# Nanobody changes against a high-potential iron-sulfur protein

Target, a high-potential iron-sulfur protein from Pseudomonadota: MKPSRRIWLKNVAAGLAAAPWLARSAFAQAKASKEAMKYQDQPKDGQRCDTCTQFDPGAKPGAQGTCKVVDGPISPSGWCIAYVKKS

Starting nanobody: QVQLVESGGGLVQAGGSLRLSCTASGRTFDLDLYAWFRQAPGKEREFLATVDVSEGTAYYMDSVKGRFTISRDKGKNTVYLQMDSLKPEDTAVYYCTAPESEDSRPDYWGQGTQVTVSS

Modelled complex:
Amino acid sequence: MKPSRRIWLKNVAAGLAAAPWLARSAFAQAKASKEAMKYQDQPKDGQRCDTCTQFDPGAKPGAQGTCKVVDGPISPSGWCIAYVKKS
Amino acid sequence: QVQLVESGGGLVQAGGSLRLSCTASGRTFDLDLYAWFRQAPGKEREFLATVDVSEGTAYYMDSVKGRFTISRDKGKNTVYLQMDSLKPEDTAVYYCTAPESEDSRPDYWGQGTQVTVSS
């Protein structure tokens, strides 16, 4: 009696190689200088870093944080030309 | 006072290219810094890229780096945005701005130009 077609159904688990390339090599861009982005420590027309989508706050309210675009410590009351208001 | 005028928008198929222009007039010899933004319907305005025309340096956000290129025409006070490999996600109104370097001065903005990328 021939083995029927059922024998091969358990072999669908193709090797699931977590290739190193799926680890997403850092595509991080070097950040821009404060001078190049016209960074300032004061708001501009009511725009400020702590209302910007690109600002990452520091440990305490009012502390300097970081920005996804501008290099260095960033005042939460600052501004630069890359400002984008949070919705 | 400075006026900015964007042009070059239109309808393009995915994978296509467009070249936007931003022409400045008025006291334009003072302007060294230009930036491009876009806004899709119902979305937040997005910063794309900036150029310092005096230094000839540019910075691009990762979403457009390698596809968009800023260039300039010194003789016409014109900054360009070359947009290649366009995607439907690039559909937006595109704005040119010339941020004033002093914090007490208003930024100059154009009215925008529509770019529509069809699949």

The site is mostly loops. The starting binder covers target Q29, K31, A32, M37, K38, V69, I81 and A82, with polar contacts to K44 and S87. Numbering is sequential along each chain, with no antibody scheme. Every structure and outcome here is a model's prediction, untested by experiment.

## Trial 1: L33F + T50F + Y59R

Binder L33 (CDR1) rests on target K38 and I81; in CDR2, T50 meets target M37 and I81, and Y59 covers Q29, K31, A32 and V69. The changes are predicted to impair binding. No reliable pose emerges; the added rings may crowd I81.

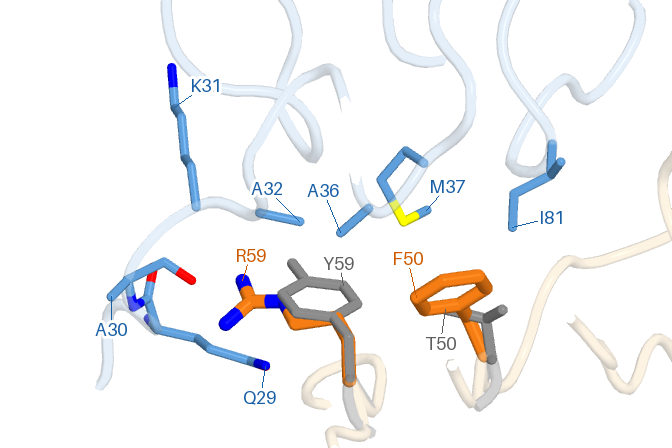
Y59R and T50F overlaid on the earlier pose near Q29, M37 and I81, with old side chains gray, new ones orange and target residues blue. Here and below, any dashes link polar atoms that lie close in one sampled model; the description keeps to bonds found in a majority of the models.

## Trial 2: L33F + Y59G + D103G + R105A

Binder L33 and Y59 pack as before, while in CDR3, D103 grazes target Q40 and K44, and R105 grazes K44. The result is a large predicted loss. The pose is uncertain, though losing the tyrosine's broad surface is one plausible cause.

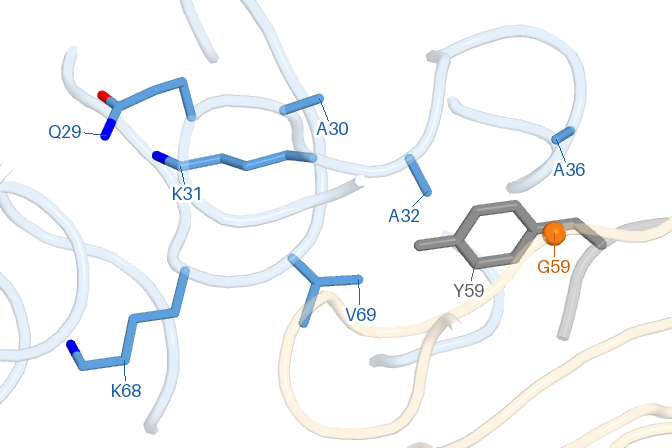
Y59G beside target Q29, K31, A32 and V69.

## Trial 3: L33E + Y59H + E102Y + D103R

Binder L33, Y59 and D103 change again, along with E102, which skims target K44. Predicted affinity decreases. Without a dependable pose the cause is open, but arginine near K44 could be repelled.

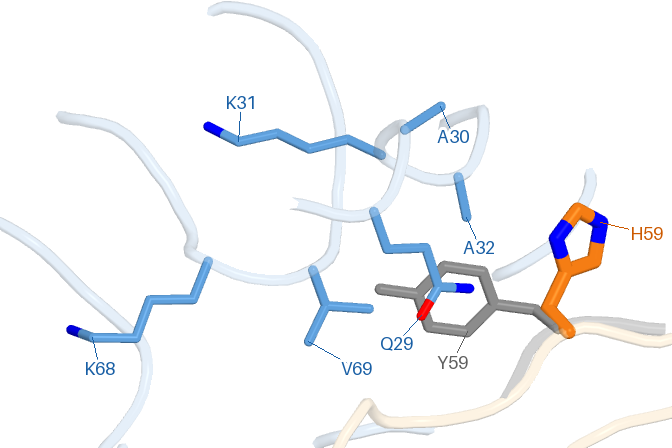
Y59H overlaid on the earlier pose near target Q29, K31 and V69.

## Trial 4: T50I

Binder T50 sits against target M37 and I81. Isoleucine is expected to hurt, and leaves the pose unresolved. Despite the hydrophobic neighbours, this spot may favor threonine's size or hydroxyl.

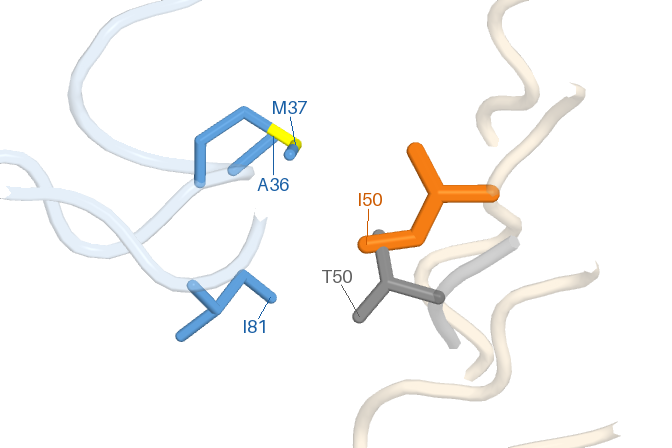
T50I beside target A36, M37 and I81.

## Trial 5: S101D + R105K + D107Q

In CDR3, S101 has no lasting contact, R105 grazes target K44, and D107 forms a salt bridge with it. The set brings a large predicted gain and becomes the running best.

Binder D101 and D32 now form salt bridges with target K38. Binder K105 hydrogen-bonds through its backbone to K44, while Q107 bonds to target D45 and Q47 and packs on W79. This network probably outweighs the lost bridge, though no change is isolated.

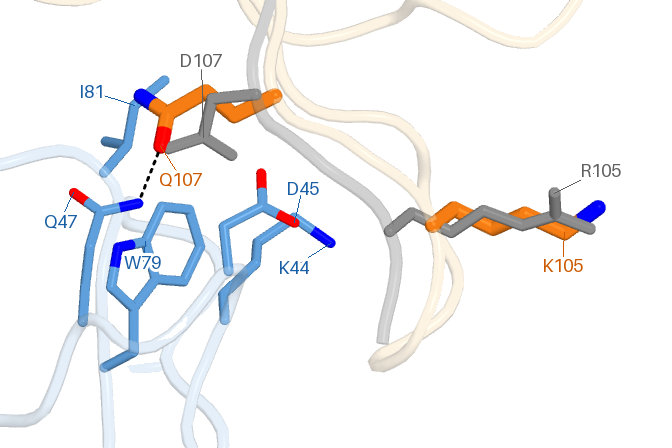
D107Q and R105K near target K44, D45, Q47 and W79, with the old binder overlaid on the new pose.

## Trial 6: D32G + A35D + T50S + D101H

Binder D32 and D101 pair with target K38; binder A35 touches target I81, and T50 touches M37. The changes are predicted to destabilize the complex greatly. No credible pose results, but removing both acids and placing charge against hydrophobic I81 are likely costs.

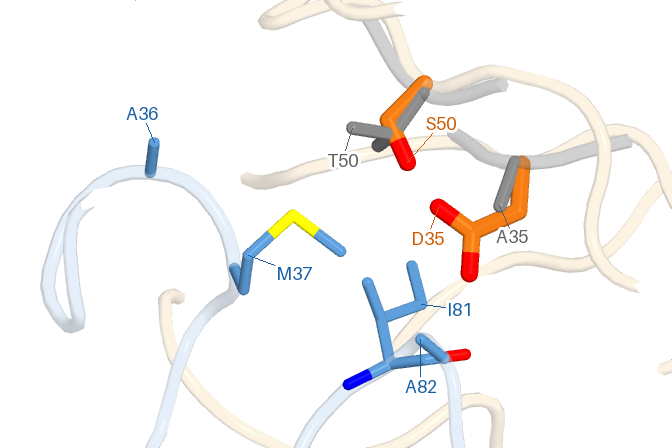
T50S and A35D overlaid on the earlier pose near target M37, I81 and A82.

## Trial 7: L33Q + Y34L + P99W

Binder L33 packs against target M37, K38 and I81, Y34 brushes I81, and P99 nestles among K38, K44, W79 and I81. This is a predicted loss. The pose shifts: binder Q33 leaves M37, L34 has no lasting contact, and W99 keeps only W79 and I81. Tryptophan may be too bulky here.

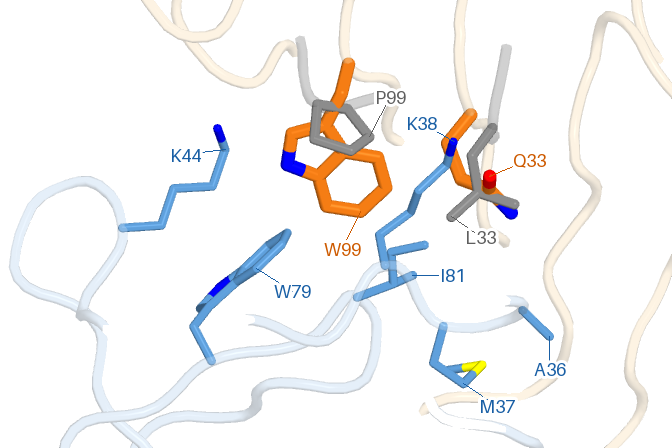
P99W and L33Q near target K38, K44, W79 and I81.

## Trial 8: D32V + L33R + D101Y

Binder D32, L33 and D101 all engage target K38. Predicted affinity decreases sharply. Both salt bridges vanish, binder R33 touches only target I81, and the pose moves. Trading acids for a positive charge probably suits the lysine poorly.

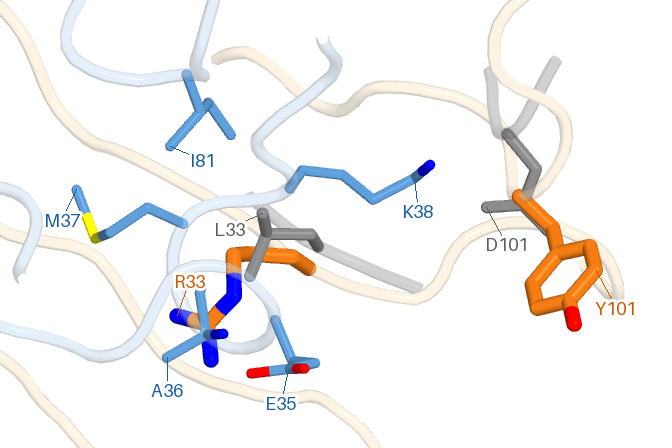
L33R and D101Y near target M37, K38 and I81.

## Trial 9: P106S

Binder P106 only skims target K44 and D45. Serine is predicted to impair binding severely, and no trustworthy pose remains. Such light contact cannot explain this; proline's rigidity may hold CDR3 in shape.

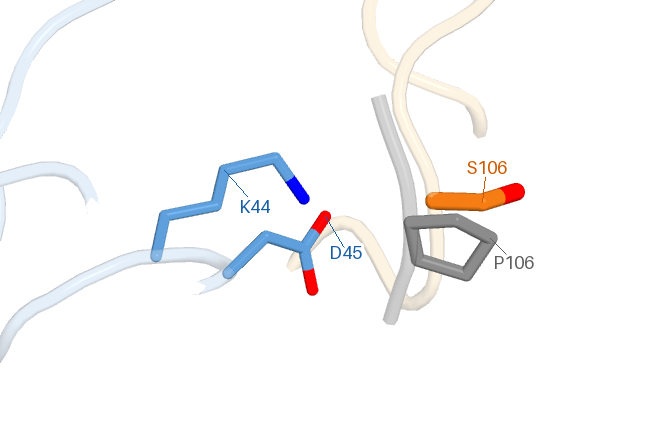
P106S beside target K44 and D45.

## Trial 10: K105H

Binder K105 bonds to target K44 through its backbone. Histidine gives a large predicted loss. The pose is undetermined, and the contacts offer no explanation, since histidine has the same backbone groups.

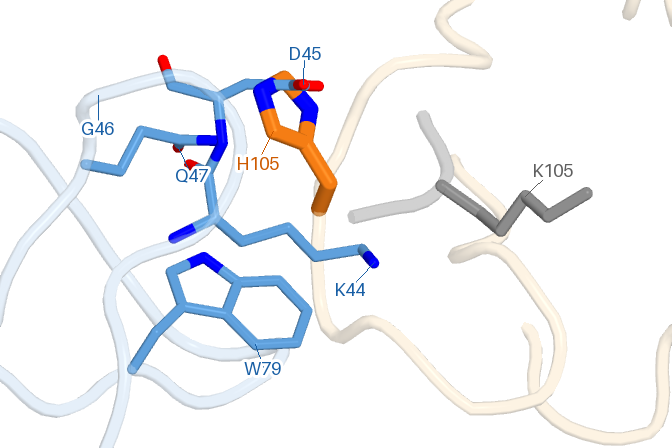
K105H overlaid on the earlier pose near target K44, D45 and W79.

## Trial 11: L33V

Binder L33 lies against target M37, K38 and I81. Valine is predicted to improve binding and enters the running best. It touches only K38, and binder E100 loses a backbone bond to target K44. The contacts do not explain the gain; a compact side chain may simply fit more easily.

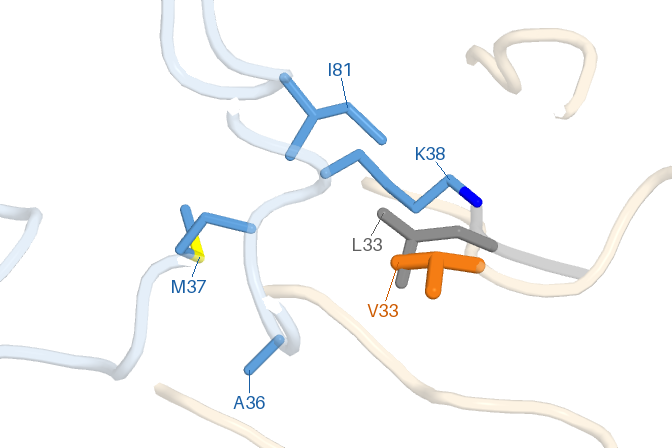
L33V beside target M37, K38 and I81.

## Trial 12: T97Y

At the base of CDR3, T97 brushes target I81. Tyrosine is expected to hurt considerably. It packs on I81, as binder T50 now does, but the D32 bridge to target K38 disappears, along with binder A35's packing on I81 and F37's on A82. The ring probably pushes its neighbours off the target.

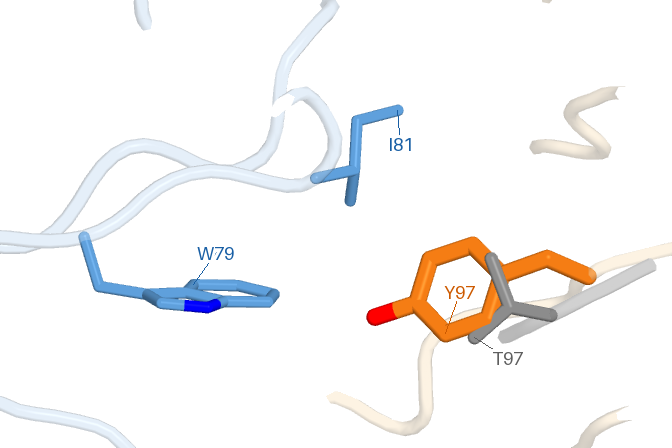
Binder T97Y beside target W79 and I81.

## Trial 13: Y34L + Y59V + Q107E

Binder Y34 grazes target I81. Binder Y59 hydrogen-bonds to target Q29 and A30 and covers A30 through A32 and V69, while Q107 holds D45 and W79. A large predicted loss follows. In the shifted pose, binder V59 keeps only K31 and A32, and L34 and E107 lack steady contacts. Valine lacks tyrosine's reach and hydroxyl, and D45 may repel glutamate.

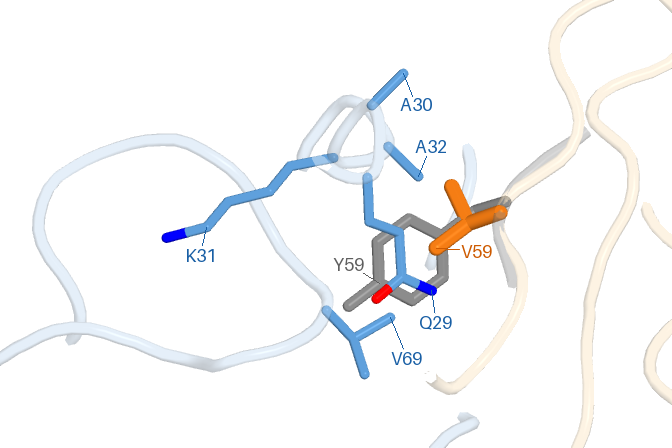
Y59V near target Q29, A30 and V69, with the old binder overlaid on the new pose.

## Trial 14: E100K + E102Y + D103N + Q107D

Binder E100 grazes target K44, E102 and D103 bond to it through their backbones, D103 also engages Q40 and Q42, and Q107 holds D45 and W79. The set is predicted to destabilize the complex markedly.

Binder D107 regains the K44 salt bridge and N103 bonds to Q40, but the backbone bonds from 102, 103 and 107 go, as do binder M61's and D62's contacts with target Q29. One bridge apparently cannot replace that network.

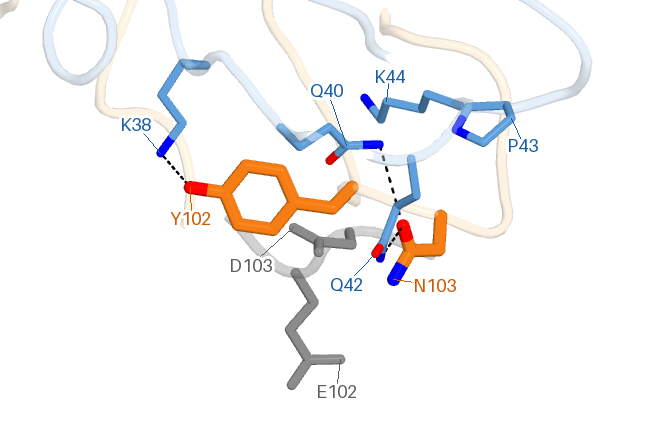
D103N and E102Y near target Q40, Q42 and K44, with the old binder overlaid on the new pose.

## Trial 15: D32E + Y34R + P99R

Binder D32 pairs with target K38, Y34 skims I81, and P99 sits among K38, K44, W79 and I81. Predicted affinity decreases steeply. Binder E32 hardly reaches K38, R34 finds no steady partner, and R99 brings positive charge close to K44. Repulsion and the lost bridge probably both contribute.

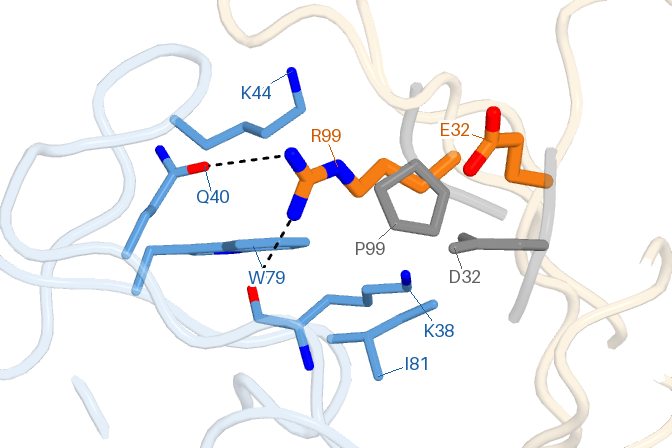
P99R and D32E near target K38, K44 and W79.

## Trial 16: E102V

Binder E102 bonds to target K44 through its backbone. Predicted binding is essentially unchanged, so the running best keeps glutamate. Valine preserves the bond, suggesting that this acid matters little.

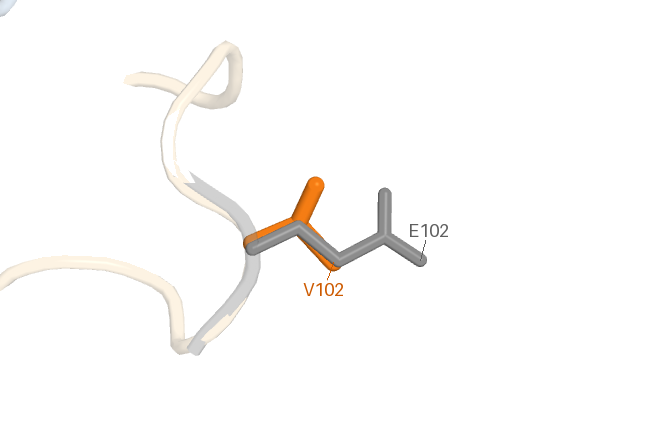
E102V, with no target residue near enough to be drawn.

## Trial 17: V53W + E55S + P99V + K105S

Binder V53 and E55 (CDR2) have no lasting contacts, P99 packs among target K38, K44, W79 and I81, and K105 bonds to K44. The set is expected to help and becomes the running best.

Binder V99 and S105 preserve those contacts, while W53 and S55 make no steady ones. Binder V33 and T97 gain packing on I81 and D32 on K38, though the E102 bond to K44 and D103 bond to Q40 go. Snugger packing may be responsible, but no single change can be credited.

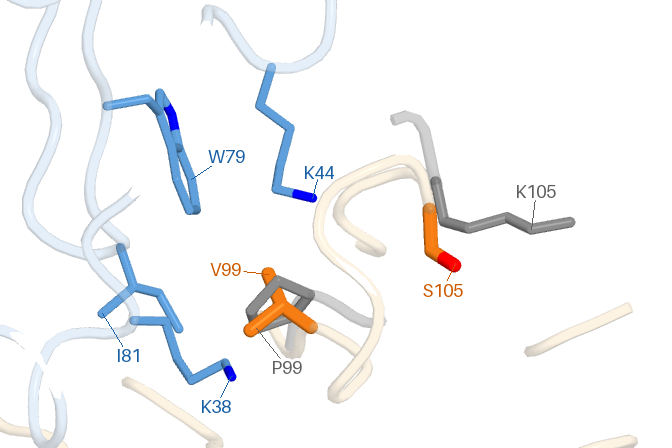
P99V and K105S near target K38, K44, W79 and I81.

## The final design

The best design overall comes from trial 17 and is predicted to bind far better than the start. It carries L33V + V53W + E55S + P99V + S101D + R105S + D107Q.

Final nanobody: QVQLVESGGGLVQAGGSLRLSCTASGRTFDLDVYAWFRQAPGKEREFLATVDWSSGTAYYMDSVKGRFTISRDKGKNTVYLQMDSLKPEDTAVYYCTAVEDEDSSPQYWGQGTQVTVSS

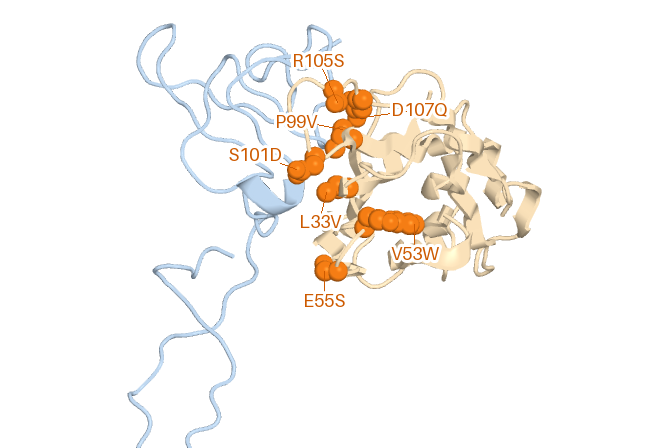
The final complex, with the target pale blue, the binder pale orange and side chains that differ from the start as orange spheres.

## What this target wants

The predictions favor aspartates at binder 32 and 101 to pair with target K38, and compact residues around target M37 and I81: binder V33, A35, T50, T97 and V99. Binder F37 and F47 add aromatic packing on target A82.

Along target K44 and D45, they favor backbone hydrogen bonds from binder 103, 105 and 107, with glutamine at 107 against W79 and proline at 106. At target Q29 through A32, they favor tyrosine at binder 59, supported by residues 60 through 62, although 59 never changes alone.

The clearest things to avoid are the isolated predicted losses: T50I, T97Y, K105H and P106S. Combined changes also argue against extra bulk near I81, positive charge beside K38 or K44, and removing the acids that hold K38.